# Fitting a minibinder to an archaeal metallopeptidase domain

A methionine stands out on this target, a flexible, oily side chain on a helix near leucine and isoleucine neighbours. The target is a metallopeptidase domain-containing protein from a Candidatus Bathyarchaeota archaeon, and the binder has 75 residues. Every structure and binding effect here is a computed prediction, with nothing measured at the bench.

Target sequence: MNIYLPPPPGAVRYYRSENVEGDAPCLRLDSSYEYALHESNDFQGIFEIVKLSVKECLGTERSGLTLHLRDLPIEVGAFHKIGTDIIVLNRRLIEIALRSGASMAEIKALIFSVLLHEYLHSLGIYGEEEVRLLTYRISRRLFGEDHPVTILARMGPWAVLNRRSNNLT

Starting binder: MEKDYNAIGAEYMTEEQRKKAKEYLEEIKEGIKKRGLPPEKEENFLHFASMIVRSLIRTGEIEEAEKYIEEYKKQ

The two are predicted to dock like this:
């Protein structure tokens, strides 16, 4: 039995004794990410917060990605073309949310959630269910269960258009 | 963790890009004022427009930024 003296101590203990969603070693981390998102003022800044959140929670990162803004069909939030260093964010989705009355806090949360999802894909996590689970777990750990980022991770990006039922301001 | 959050995005623009972004944002601000929107909506639209313009200028997409500004003025 290796539970008392695990050979890869970080991995084994993290697997057995860590609850990423319920573990409070990141107490002020949640506050710091919320503040950073609130103070962000462009898409690149939000994307850097996304990359930092994944590095913090999963220990992985990818450099060299370029973020582009394009008008895409509304059913597409963003995409990463495999074999390239490009993530394309659908600005039309975000514009629709704004015109539907979403607050800037909700808009920034939408951008964060969509980019986090695609960034995870760019790291080689291709299963949609796994990416959605990771997006939710990272969001909850860093922002808490009730934050718009976490709500969008749980319910999908179109939840911003139903914001009165979420009471997001 | 908090030490890198707010500075990262803004520091990726050159001085010339920041100057251009400010010029474009003044055009958008004037266009929004002409629309006569309620103050709270005006602030939200300006905030979002600033995020779009800064991102387009940062990636060198000046023509797209000009197109966005012109579409905004028509609203």
């Amino acid at each position: 039995m290796n539970i008392y003296l695990p050979p890869p101590p970080g991995a084994v203990r993290y697997y057995r004794s860590e609850n990423v969603e319920g573990d409070a070693p990141c107490l002020r981390l949640d506050s710091s990410y919320e503040y950073a998102l609130h103070e962000s003022n462009d898409f690149q800044g939000i994307f850097e917060i996304v990359k930092l959140s994944v590095k913090e929670c999963l220990g992985t990162e990818r450099s060299g990605l370029t973020l582009h803004l394009r008008d895409l069909p509304i059913e597409v939030g963003a995409f990463h073309k495999i074999g390239t260093d490009i993530i394309v964010l659908n600005r039309r989705l975000i514009e629709i949310a704004l015109r539907s009355g979403a607050s800037m806090a909700e808009i920034k949360a939408l951008i964060f959630s969509v980019l986090l999802h695609e960034y995870l894909h760019s790291l080689g996590i291709y299963g949609e269910e796994e990416v959605r689970l990771l997006t939710y777990r990272i969001s909850r750990r860093l922002f808490g269960e009730d934050h718009p980022v976490t709500i969008l991770a749980r319910m999908g990006p179109w939840a911003v258009l139903n914001r009165r039922s979420n009471n997001l301001t | 963790m908090e030490k890198d959050y707010n500075a990262i995005g803004a520091e990726y623009m050159t001085e010339e890009q920041r100057k251009k972004a400010k010029e474009y944002l003044e055009e958008i601000k004037e266009g929004i004022k002409k629309r006569g929107l309620p103050p709270e909506k005006e602030e939200n639209f300006l905030h979002f427009a600033s995020m779009i313009v800064r991102s387009l200028i940062r990636t060198g997409e000046i023509e797209e930024a000009e197109k966005y500004i012109e579409e905004y003025k028509k609203q």

The binder leads with its second helix. Its His47 rests on that methionine, the target's Met104, while its Phe45 and Phe48 meet the target's Leu98, and its Met51 and Ile52 meet the target's Phe43. Each mutant is built from, and compared with, the best design so far: the template.

## The strand edge and the binder's opening loop

With phenylalanine in place of the binder's Thr59, the binder is predicted to grip the target more loosely than the template does. The threonine only grazes the target's Leu67, and the mutant finds no reliable pose. The ring may be too bulky for this edge.

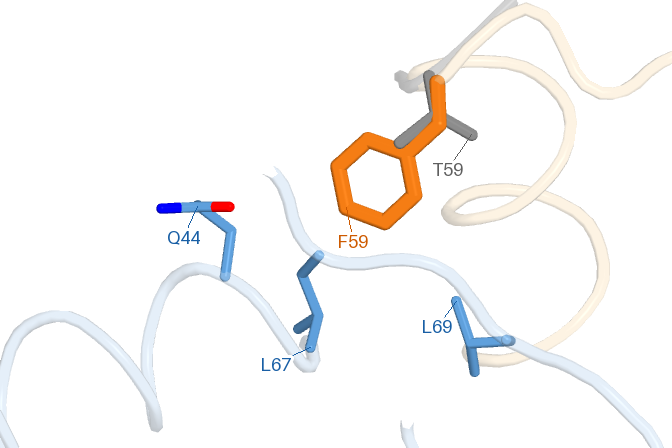
Phenylalanine in place of Thr59 near the target's Gln44, Leu67 and Leu69, with the old side chain gray, the new one orange and target residues blue. The close-ups each come from a single predicted structure, whose polar contacts are dashed; only those that persist from model to model count as bonds in the text.

Phenylalanine in place of the binder's Tyr5 leaves it no more or less sticky in the model. The tyrosine has no steady partner, whereas phenylalanine lies against the target's Tyr33 and Ala36 in a shifted pose. That contact earns no clear advantage.

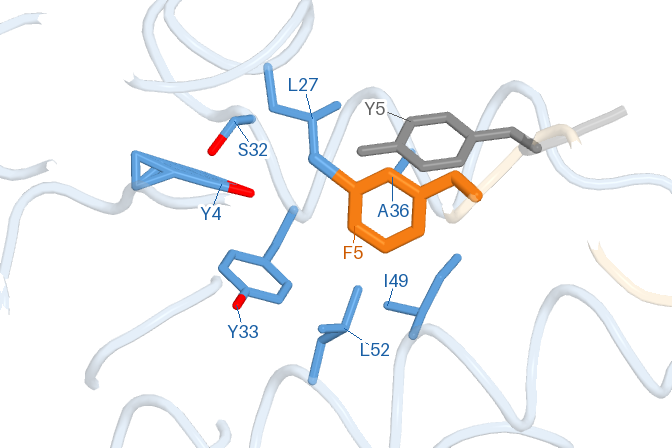
Phenylalanine in place of Tyr5, with target residues including Tyr33 and Ala36.

The binder next receives leucine in place of Tyr5, and its predicted grip stays much as it was. The pose moves again, with leucine reaching the target's Ser32, Tyr33 and Leu52. Binder Ile8 gains contacts while binder Ser55 exchanges one for another. Neither hydrophobic replacement is kept.

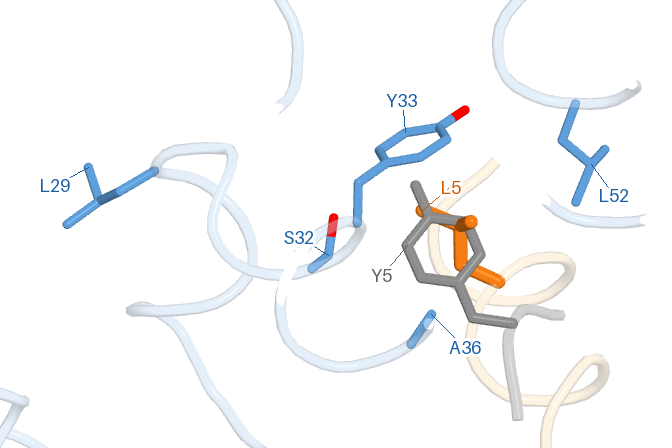
Leucine in place of Tyr5, with target residues including Ser32, Tyr33 and Leu52.

## The central helix and its neighbours

For a mutant with phenylalanine in place of the binder's His47 and valine in place of its Leu56, the computed result is a gain over the template. Histidine touches only the target's Met104, while phenylalanine also reaches Asn41 and Lys108, plausibly because a nonpolar ring suits methionine and lysine's carbon chain. Valine packs against the target's Leu69, where leucine merely brushes its Arg91.

The binder's third helix also changes partners. Its Lys67 pairs with the target's Asp71, its Glu71 takes over from Glu64 in a salt bridge to the target's Arg91, and its Tyr72 hydrogen-bonds to that arginine. Neither edit can claim the gain alone, and both enter the template.

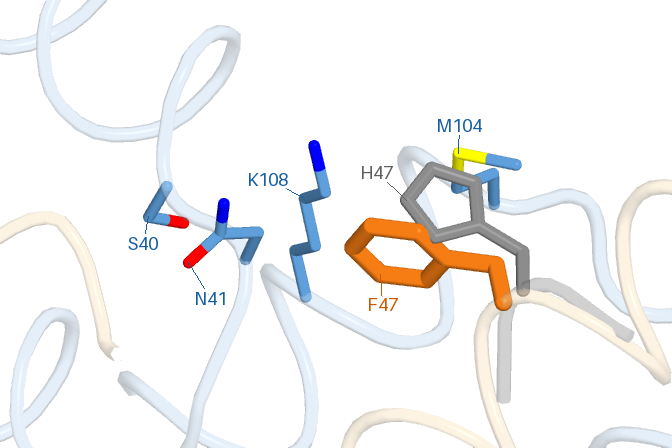
Phenylalanine in place of His47, with the target's Ser40, Asn41, Met104 and Lys108.

Relative to this template, histidine in place of the binder's Lys67 makes a poorer predicted binder. Lysine forms a salt bridge with the target's Asp71, and the mutant has no dependable pose. Histidine, shorter and mostly neutral, probably cannot sustain that pairing.

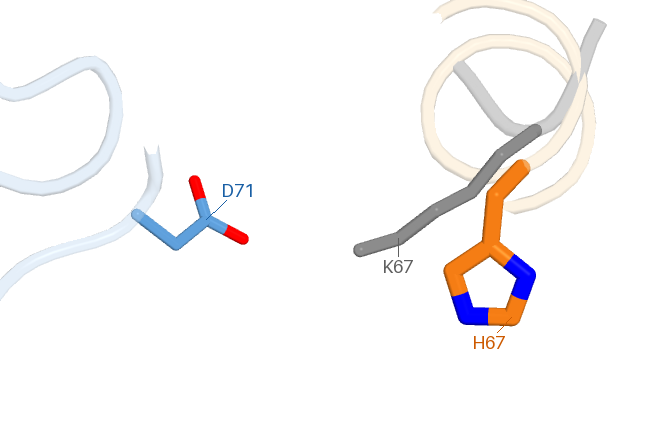
Histidine in place of Lys67, beside the target's Asp71.

Once alanine stands in place of the binder's Ser55, the binder is expected to hold the target more tightly. Both residues sit against the target's Phe43, but alanine favors helices and brings no hydroxyl to a greasy surface, which may explain the gain. Binder Arg54 also picks up a salt bridge to the target's Asp42. The template keeps the alanine.

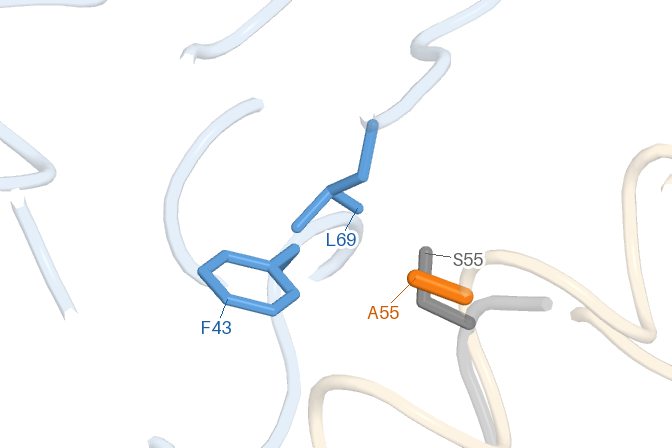
Alanine in place of Ser55, with the target's Phe43 and Leu69.

Histidine in place of the binder's Tyr12, together with glycine in place of its Glu64, renders it far less sticky in the prediction. Tyr12 lies against the target's Gln44 and Glu48, while Glu64 only skims the target's Arg70. No convincing pose emerges. Lost tyrosine packing or a helix loosened by glycine could be responsible.

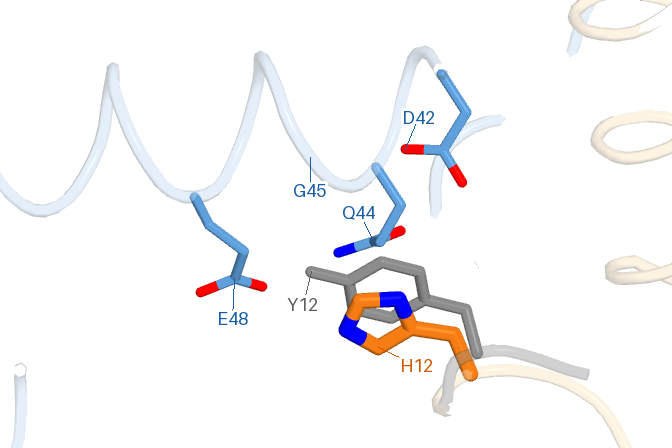
Histidine in place of Tyr12, with the target's Asp42, Gln44, Gly45 and Glu48.

## Around the target's Met104 and Leu98

With tyrosine in place of the binder's Arg35, the modelled grip loosens sharply. This first-helix arginine has no steady target contact in the template, and the mutant has no trustworthy pose, so the contacts do not explain the loss.

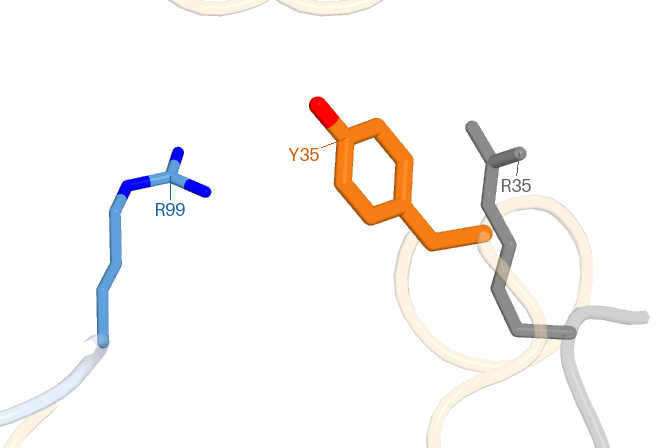
Tyrosine in place of Arg35 near the target's Arg99, with the mutant laid onto the template's pose.

For serine in place of the binder's Phe47, the prediction is a large loss. The ring spans the target's Asn41, Met104 and Lys108, and without it the binder cannot be placed with confidence. Small, polar serine presumably leaves bare a surface that either phenylalanine or histidine can at least partly cover.

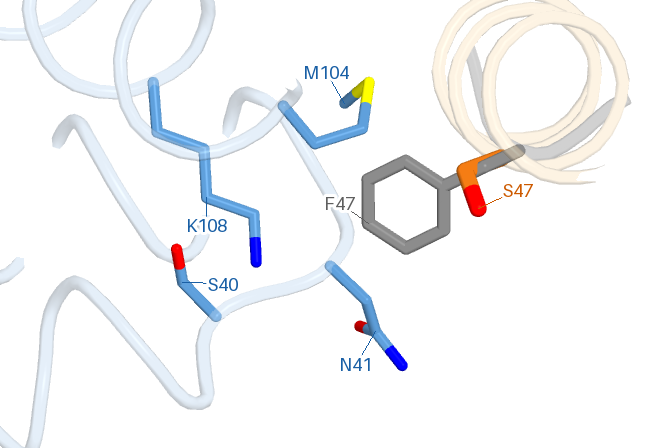
Serine in place of Phe47, with the target's Ser40, Asn41, Met104 and Lys108.

Glycine in place of the binder's Phe48 makes a far poorer binder in the model. Phenylalanine nestles against the target's Met104 and Ile107, whereas glycine hardly reaches its Leu98. Across the site, binder Glu61 loses a hydrogen bond to the target's His68. The edit probably empties a hydrophobic pocket and may also weaken the helix.

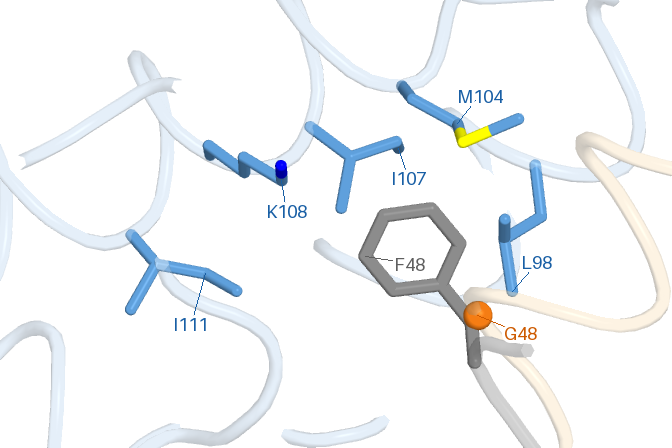
Glycine in place of Phe48, with the target's Leu98, Met104, Ile107, Lys108 and Ile111.

Given tyrosine in place of its Phe45, the binder is predicted to grip more tightly. Either ring packs against the target's Leu98, and the only new encounter brings binder Arg35 near the like-charged target Arg99. A hydroxyl may suit this partly polar rim, but the contacts offer no clear reason. Tyr45 joins the template.

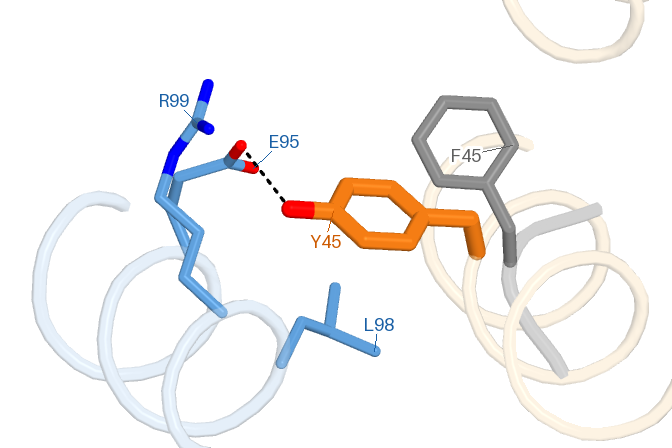
Tyrosine in place of Phe45, with the target's Glu95, Leu98 and Arg99.

Histidine in place of the binder's Asn44 leaves it less sticky in the calculation. Asparagine touches the target's Met104, and histidine adds its Ser103, but binder Phe48 loses the target's Lys108 and Ile111. The larger residue may nudge that ring out of its seat.

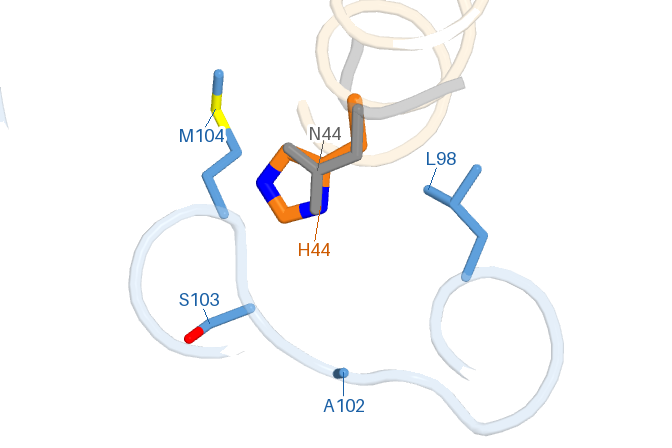
Histidine in place of Asn44, with the target's Leu98, Ala102, Ser103 and Met104.

## The loops and the polar rim

Threonine in place of the binder's Asp4 loosens the predicted grip. Neither residue holds a steady target contact. Elsewhere, binder Arg58 swaps a salt bridge with the target's Asp42 for a hydrogen bond to its Gln44, and binder Glu64 leaves the target's Arg70. The effect seems indirect, and its cause is unclear.

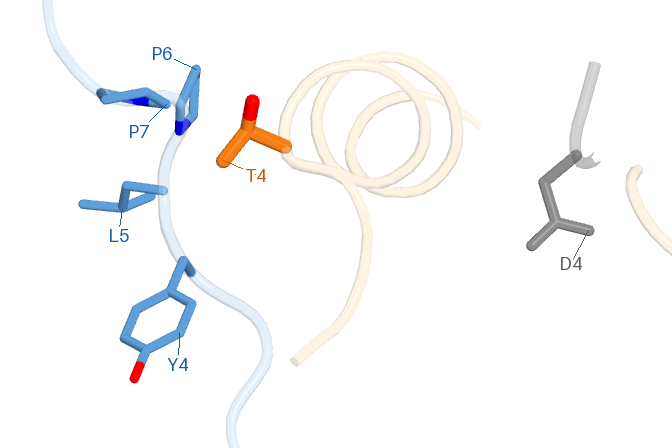
Threonine in place of Asp4 near the target's Tyr4, Leu5, Pro6 and Pro7, with the template laid onto the mutant's pose.

For tyrosine in place of the binder's Gly9, computed binding is about level with the template. Glycine scarcely meets the target's Asp42, while tyrosine rests on its Glu48. Binder Arg58 again loses its salt bridge and Glu64 its contact, perhaps offsetting the new packing. The template is unchanged.

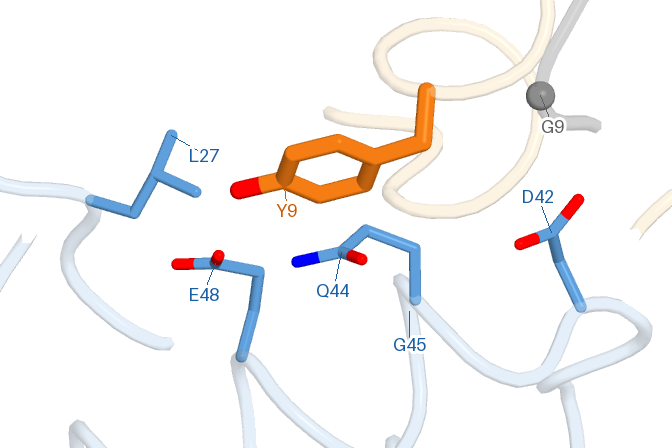
Tyrosine in place of Gly9 near the target's Asp42, Gln44 and Glu48, with the template laid onto the mutant's pose.

Glutamine in place of the binder's Glu61 makes a better predicted binder than the template. Glutamate hydrogen-bonds to the target's His68 and forms a salt bridge with its Arg70. Glutamine instead packs against that histidine and hydrogen-bonds to the backbone of the target's Leu69. An amide can both donate and accept hydrogen bonds, which may suit a strand edge. The gain comes despite binder Arg54 and Arg58 losing their salt bridges to the target's Asp42, and Gln61 is carried forward.

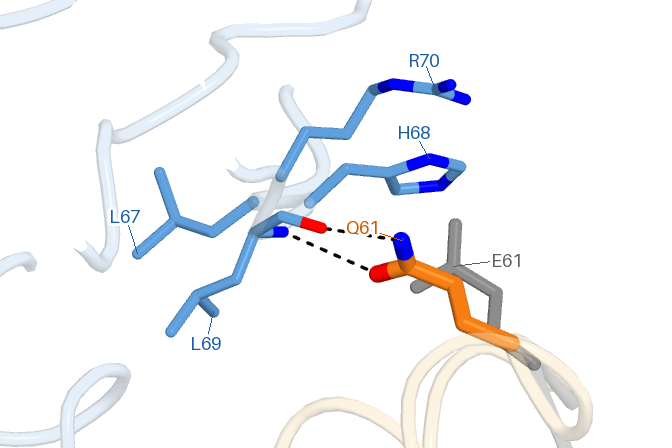
Glutamine in place of Glu61, with the target's Leu67, His68, Leu69 and Arg70.

With glutamate in place of its Arg54, the binder is expected to grip far more loosely. Arginine hydrogen-bonds to the backbone of the target's Asn41, while glutamate ends up against the target's Leu98 in a shifted pose. Binder Lys67 and Tyr68 both lose the target's Asp71. Repulsion from the target's Asp42 may contribute.

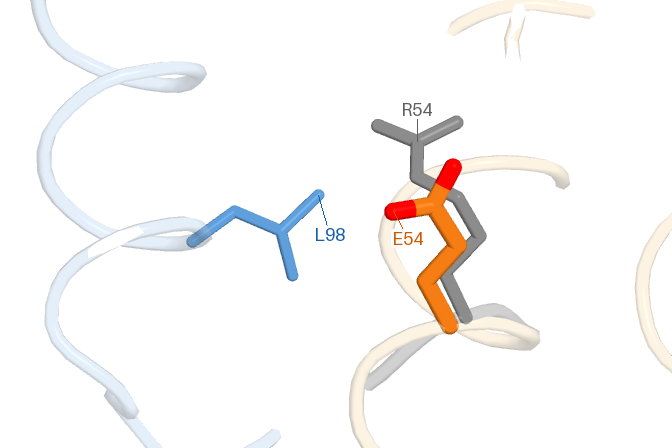
Glutamate in place of Arg54 near the target's Leu98, with the template laid onto the mutant's pose.

## The whole interface

The best design carries Tyr45, Phe47, Ala55, Val56 and Gln61. It has a confidently modelled interface and is predicted to bind far better than the starting design.

Final binder: MEKDYNAIGAEYMTEEQRKKAKEYLEEIKEGIKKRGLPPEKEENYLFFASMIVRAVIRTGQIEEAEKYIEEYKKQ

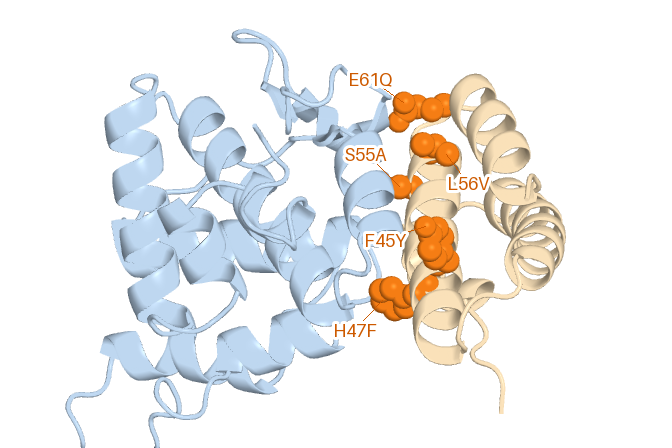
The final complex, with the target pale blue, the binder pale orange and side chains that differ from the start as orange spheres.

The predictions favor a hydrophobic helix face anchored by large rings at binder positions 47 and 48, covering the target's Met104 and its neighbours. They prefer tyrosine at 45 against the target's Leu98 and alanine at 55 against its Phe43, which binder Met51 and Ile52 also cover. Binder Val56 meets the target's Leu69, though its own contribution is untested.

Around that core, they favor binder Arg54 and Gln61 for hydrogen bonds to the target's backbone, and binder Lys67 opposite the target's Asp71. They disfavor stripping away either anchoring ring, adding bulk at binder positions 44 or 59, and reversing the charge at 54. Binder Asp4 and Arg35 are best retained despite lacking steady favorable contacts, and extra hydrophobic contacts from positions 5 and 9 bring no predicted gain.